# Side-chain chemistry at a helical surface of Csm2

An exposed helix poses a mixed chemical problem for a binder. Its nonpolar side chains can be covered, but they lie among polar groups that give up water on burial and need new partners. The site considered here, on the CRISPR system Cms protein Csm2 from Bacillota, is of this kind, with tyrosines and valines set between an asparagine and an aspartate at one end and an arginine at the other.

Target sequence: MAILTDENYVDKAERAISLLEKDNKGNYLLTTSQIRKLLSLCSSLYDRSKERKFDELINDVSYLRVQFVYQAGREIAVKDLIEKAQILEALKEIKDRETLQRFCRYMEALVAYFKFYGGKD

The binder is a 68-residue miniprotein that faces this surface with two helices.

Starting binder sequence: SQVANILAMRREFAQQLEDDLRDESEAEANSEDGSEAARRRFQNDRDTIRALAVQYDRSFQGSLASYQ

A model of the two together, with the target as the first chain:
């Protein structure tokens, strides 16, 4: 039912990275800078959630989705990541600090596997 | 207030768009490819940013209207 669970998010992250588009030389189209930008956006929101009640952050969560969609519209490699990792679906499941934290851990796992499998920059 | 938060996010997004447009223009200036095809590609990228800016500004206006 849920896209992300405490039991599945690490394996789901590895699978998503394994499916990412690569160029003719076998290098990922996605760069480290691109994926870290996305992580920084969700980490920033999580940090603010420590200081405020989550129901005061509903518009901030919507803004997070806007940011992800904007980055996907600008960069085909970011769109690929978002589709393969089901990030837009996972963003819709953020309803409290716990689900936000789980989403951020998922993004961290994506970065970790991206770097592990030779992601550049 | 929620209105103040929405306005702050709108202002932050507007600044991001200006930075992205500047970065794209700097990328063009630093490109070693001076062909007409390359120039059109850079211009198309800037036009894409502007089109997305219009789309997402409507989202902020809709959010503000819900509080009026």

All structures and binding effects described here are model predictions, and experiments might show something different. Every mutation is made in the binder, and each mutant is compared with the working design, the best sequence up to that point.

## The polar ends of the site

The first mutant changes Asp20 to Trp in helix 1. The aspartate hydrogen-bonds to target Tyr70 and lies against target Arg74, with which it forms a salt bridge. The result is a predicted loss, and the starting sequence remains the working design. The mutant cannot be placed reliably on Csm2, but a bulky, neutral indole is presumably a poor substitute for a carboxylate that complements both target side chains.

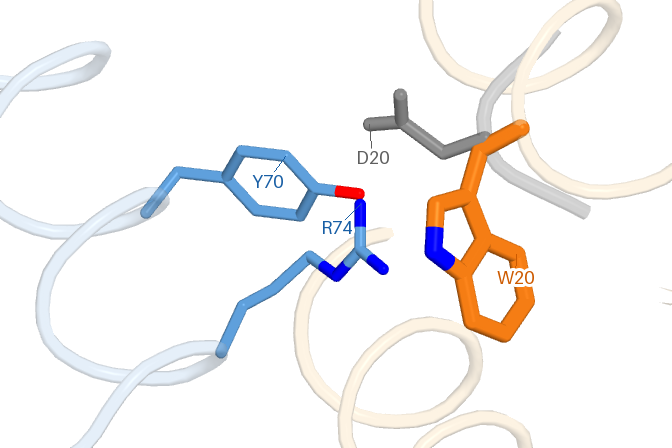
Asp20 to Trp, laid onto the earlier design's pose, with the old side chain in gray, the new one in orange and target Tyr70 and Arg74 in blue. These views use one predicted model apiece and draw its polar contacts as dashes; the text follows the consensus of the predictions, so the two can differ.

Ser66 to Arg alters a helix 2 residue that has no stable contact with the target. Predicted binding is improved, and the mutation is carried forward. The arginine only grazes target Asn59, while binder Asn5 gains a hydrogen bond to target Asp60 and binder Met9 loses its packing against that aspartate. These small shifts do not clearly explain the gain.

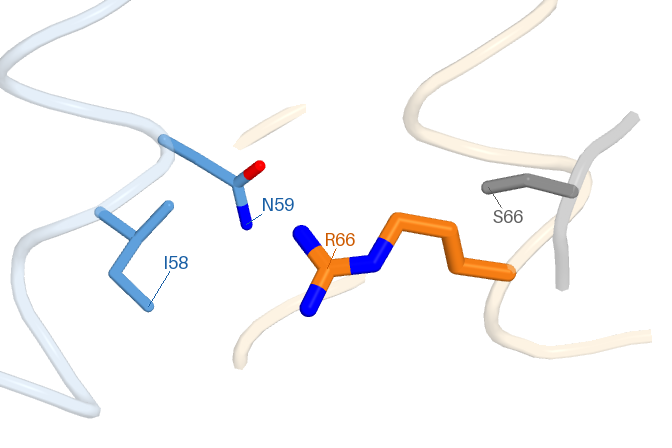
Ser66 to Arg, shown with target Ile58 and Asn59.

About a turn back along helix 2, Ser63 to Met replaces a side chain that just brushes target Asn59. The modelled interaction gets much stronger, and Met63 joins the working design. The methionine rests against target Ser62, and binder Met9 regains its contact with target Asp60. A longer, flexible, nonpolar chain probably fills space that serine leaves open.

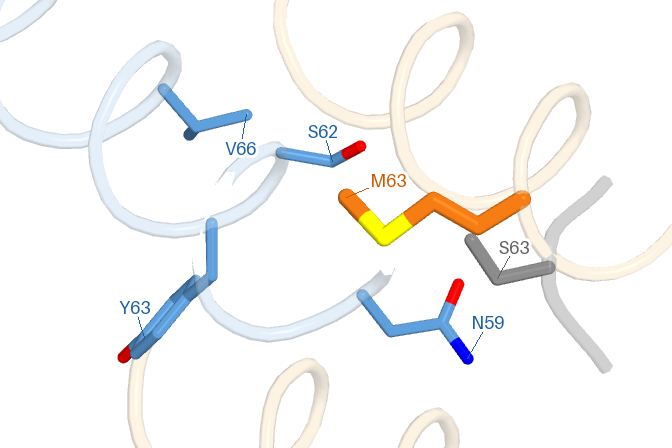
Ser63 to Met, shown with target Asn59, Ser62, Tyr63 and Val66.

Met9 to Ile changes a helix 1 residue that lies across target Asn59, Asp60 and Tyr63. The mutation is predicted to be damaging and is not kept. Isoleucine still meets target Asn59 and Tyr63 but no longer reaches Asp60. Binder Glu12 also loses a hydrogen bond to target Tyr63, while binder Gln2 gains one to the backbone of target Asp55. The shorter, branched side chain may follow this surface less well than methionine does.

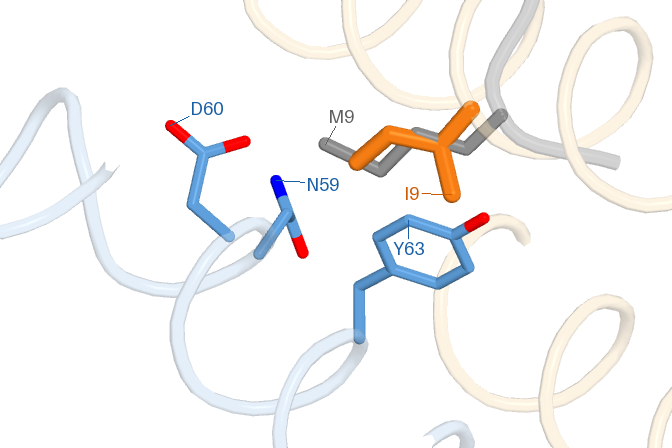
Met9 to Ile, beside target Asn59, Asp60 and Tyr63.

## The central valine patch

Tyr56 to Leu falls in helix 2, where the tyrosine of the working design makes only slight contact with target Val66. The outcome is a large predicted gain, and this mutant becomes the working design. Leucine settles against target Val66, Val69 and Tyr70, although binder Phe13 loses its packing with target Gln67. A likely reading is that the large, hydroxyl-bearing ring fits this nonpolar patch awkwardly and that a smaller aliphatic group is easier to accommodate.

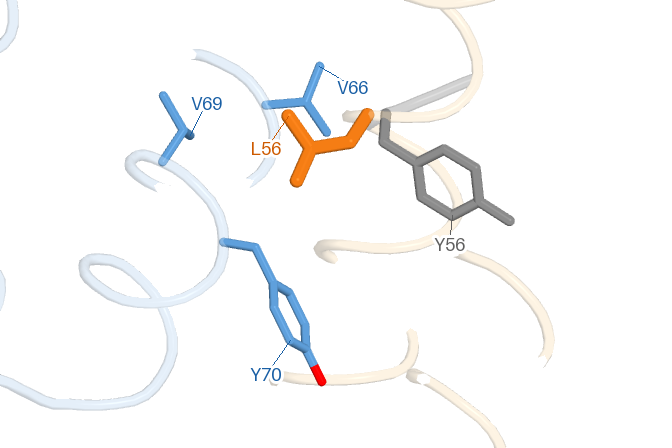
Tyr56 to Leu, with target Val66, Val69 and Tyr70.

## The outer contacts of helix 1

Near the binder's amino terminus, Gln2 to Arg replaces an amide that hydrogen-bonds to target Asn59. Predicted binding is essentially unchanged, so glutamine stays. The arginine turns to target Asp55, forming a salt bridge and a hydrogen bond to its backbone. One polar interaction appears to be traded for another of similar worth.

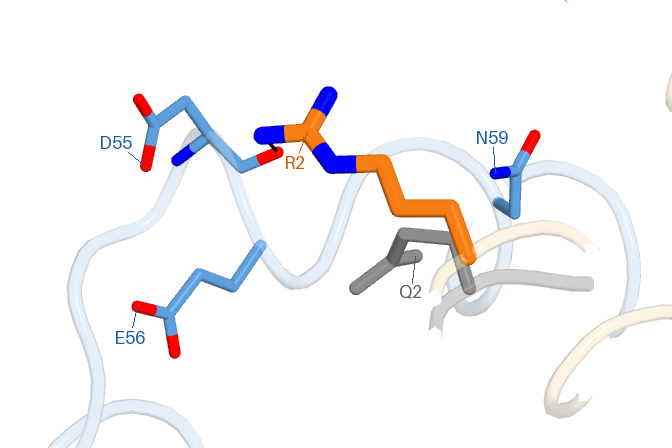
Gln2 to Arg, shown with target Asp55, Glu56 and Asn59.

Glu24 to Val removes a carboxylate that forms a salt bridge with target Arg74. The change is predicted to be tolerated, but it is not adopted. Valine hardly reaches the arginine, and binder Asp20 loses its packing there, while binder Asp45 takes up a salt bridge with the same target residue. This alternative charge partner may compensate for the missing glutamate.

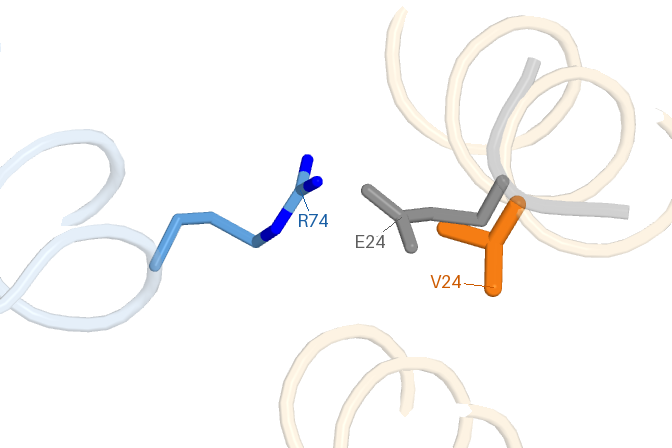
Glu24 to Val, beside target Arg74.

Ile6 to Lys puts a charge where a nonpolar side chain sits against target Asn59. Predicted binding is sharply reduced, and isoleucine is retained. No dependable bound arrangement emerges, so the lysine's contacts are unknown. One possible cause is the cost of drawing an ammonium group out of water at a packing position.

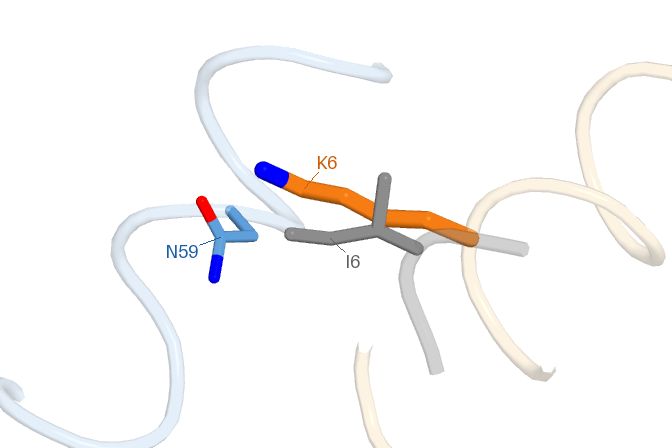
Ile6 to Lys, laid onto the earlier design's pose near target Asn59.

## The face of helix 2

Leu56 to Ala shortens the side chain that covers target Val66, Val69 and Tyr70. The modelled interaction stays about as strong, and the working design keeps leucine. Alanine has only a glancing contact with target Val66, while binder Phe13 recovers its packing with target Gln67. Since so small a residue serves, the earlier gain at this position probably owes more to removing tyrosine than to leucine's own contacts.

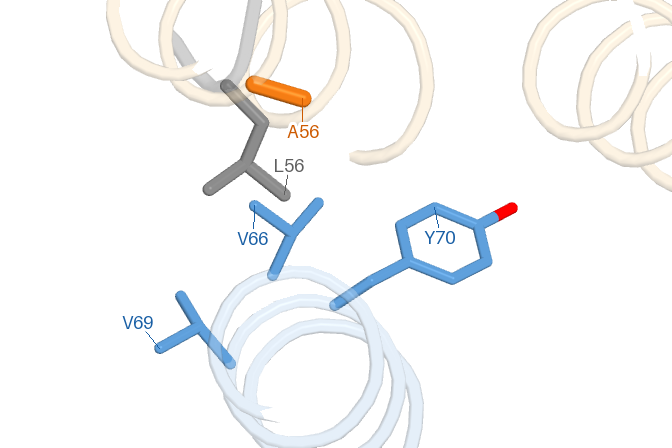
Leu56 to Ala, with target Val66, Val69 and Tyr70.

At the neighbouring position, Gln55 to Gly deletes a side chain that merely skims target Val69. There is no appreciable predicted gain or loss, and the mutation is set aside. Glycine makes no persistent contact with Csm2. It usually destabilizes helices, but any such cost is not apparent here, and the glutamine seems to contribute little to the interface.

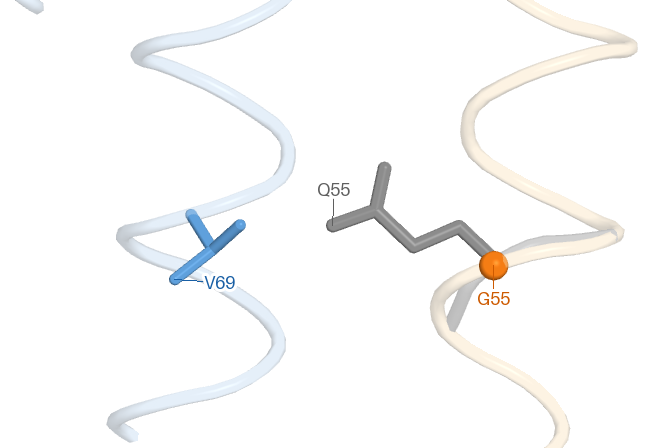
Gln55 to Gly, beside target Val69.

Arg66 to Trp replaces a residue that, in the current working design, hydrogen-bonds to target Asn59. The substitution is predicted to be tolerated, and arginine remains. Tryptophan finds no lasting partner on the target, which suggests that the hydrogen bond is dispensable. The advantage over serine may lie in something both larger residues offer, such as support for the local helix, though the contacts do not establish this.

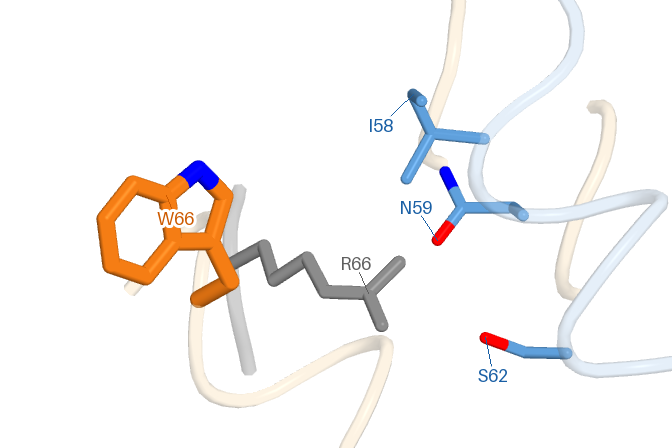
Arg66 to Trp, shown with target Ile58, Asn59 and Ser62.

## Hydrogen bonds along the interface

Asp20 to Ile exchanges the helix 1 carboxylate that engages target Tyr70 and Arg74 for a branched hydrocarbon. The modelled interaction gets much weaker, and aspartate is kept. As with tryptophan, the mutant's position on the target is uncertain. Two nonpolar residues of different size both fare worse here, which points to the lost charge and hydrogen bond as the likely common cause.

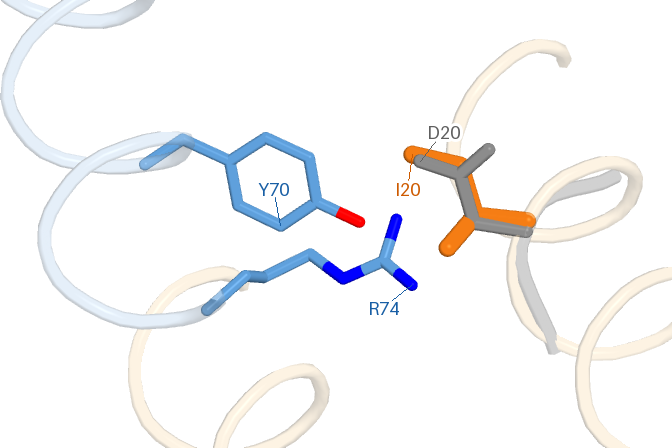
Asp20 to Ile, laid onto the earlier design's pose with target Tyr70 and Arg74.

Glu12 to Met changes a helix 1 residue that both leans on target Tyr63 and hydrogen-bonds to it. Predicted binding is about the same, and the working design is unaltered. Methionine makes only marginal contact with the tyrosine. The glutamate's hydrogen bond may be worth little because water can satisfy the same groups.

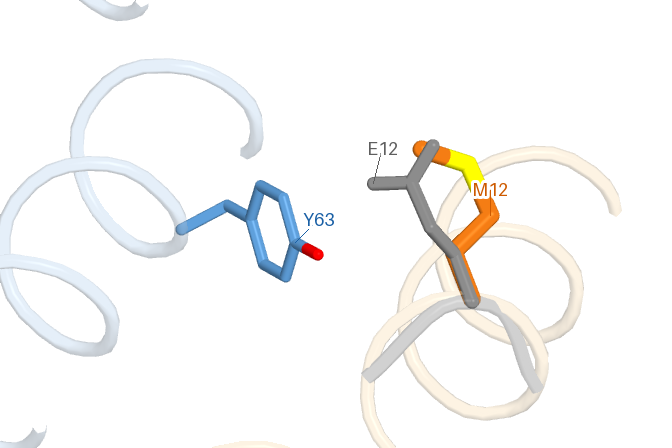
Glu12 to Met, beside target Tyr63.

In the loop after helix 2, Tyr67 to Asn replaces a hydrogen-bonding partner of target Asn59. This mutation is predicted to be neutral and is not carried forward. The new asparagine bonds to the same target residue, so the aromatic ring appears unnecessary at this position.

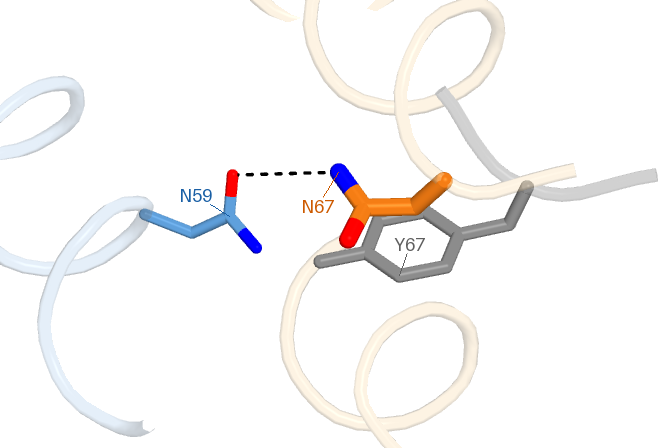
Tyr67 to Asn, beside target Asn59.

Gln16 to Asp puts a shorter, charged side chain in place of the helix 1 amide that hydrogen-bonds to target Gln67. The modelled interaction is little affected, and glutamine stays. Aspartate gives up that bond and only lightly touches target Tyr63, implying that the link to target Gln67 is a minor contributor.

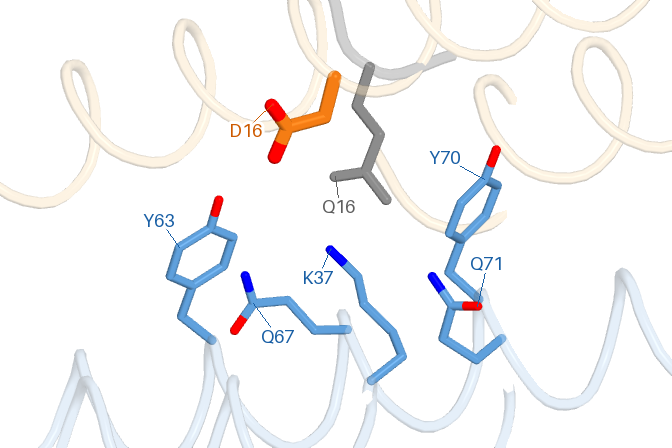
Gln16 to Asp, shown with target Lys37, Tyr63, Gln67, Tyr70 and Gln71.

## The surface around target Ser62 and Tyr63

Phe60 to Trp enlarges a helix 2 ring that lies against target Tyr63 and Val66. Predicted binding is effectively unchanged, and phenylalanine is retained. Tryptophan keeps the contact with target Tyr63 but not with Val66, while binder Phe13 gains packing against target Gln67. The interface seems able to adjust to a larger aromatic group.

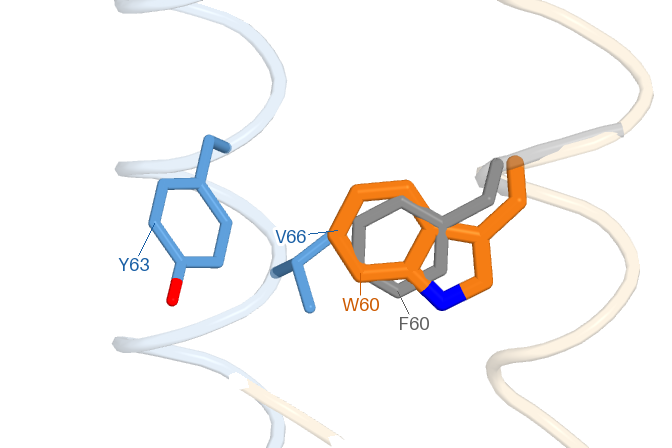
Phe60 to Trp, with target Tyr63 and Val66.

Phe60 to Tyr adds a hydroxyl to the same ring, next to target Tyr63 and Val66. A large predicted loss follows, and the mutant is discarded. Tyrosine likewise packs only against target Tyr63, and binder Glu12 loses its hydrogen bond to that residue. Neither change readily explains the result, since each is tolerated in another mutant. With bulk also an unlikely cause, the hydroxyl may be entering a space where it lacks a polar partner.

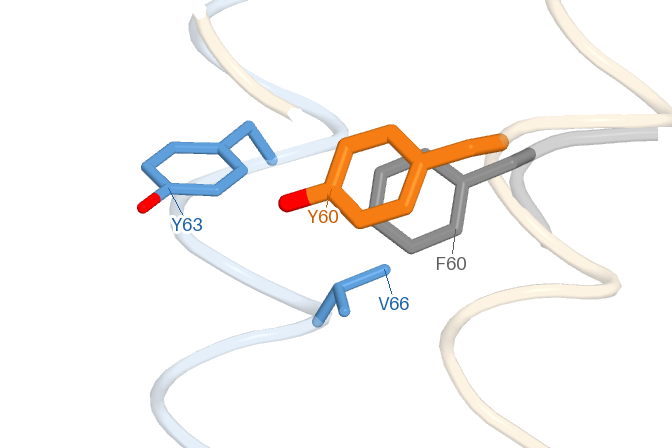
Phe60 to Tyr, with target Tyr63 and Val66.

Met63 to His replaces the flexible chain resting on target Ser62 with an imidazole ring. The mutation is predicted to be strongly damaging, and methionine stays. The complex is too uncertain for new contacts to be assigned. Serine and histidine both rank far below methionine, which suggests that this position calls for reach, flexibility and nonpolar character.

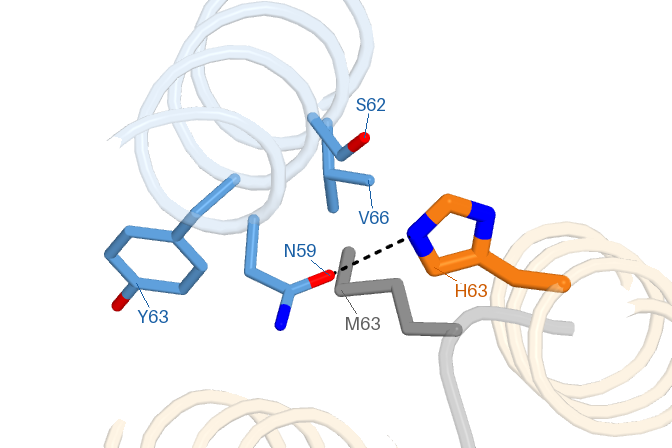
Met63 to His, laid onto the earlier design's pose with target Asn59, Ser62, Tyr63 and Val66.

## What the Csm2 surface favors

The best design overall combines Ser66 to Arg, Ser63 to Met and Tyr56 to Leu. Its predicted binding is greatly improved over that of the starting design, and its interface is modelled with confidence.

Final binder sequence: SQVANILAMRREFAQQLEDDLRDESEAEANSEDGSEAARRRFQNDRDTIRALAVQLDRSFQGMLARYQ

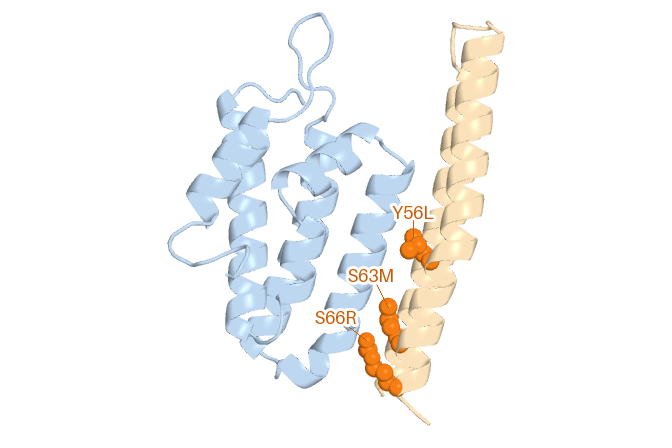
The whole final complex, with the target in pale blue, the binder in pale orange and the side chains that differ from the start as orange spheres.

The predictions favor a largely nonpolar binding face with a well-placed negative charge. On helix 1, this means a carboxylate at position 20 for target Tyr70 and Arg74, isoleucine at position 6 against target Asn59, and methionine at position 9 across target Asn59, Asp60 and Tyr63. On helix 2, it means methionine at position 63 over target Ser62, phenylalanine or tryptophan at position 60 against target Tyr63, and leucine or alanine at position 56 by the valine patch. Arginine is preferred to serine at position 66, with tryptophan doing about as well. Binder positions 2, 12, 16, 24, 55 and 67 each accept the one substitution examined, even where a hydrogen bond or salt bridge disappears.

The choices to avoid, according to the predictions, are a nonpolar replacement for binder Asp20, isoleucine at position 9, and polar or charged groups at the packing positions: lysine at 6, tyrosine at 56 or 60, and serine or histidine at 63.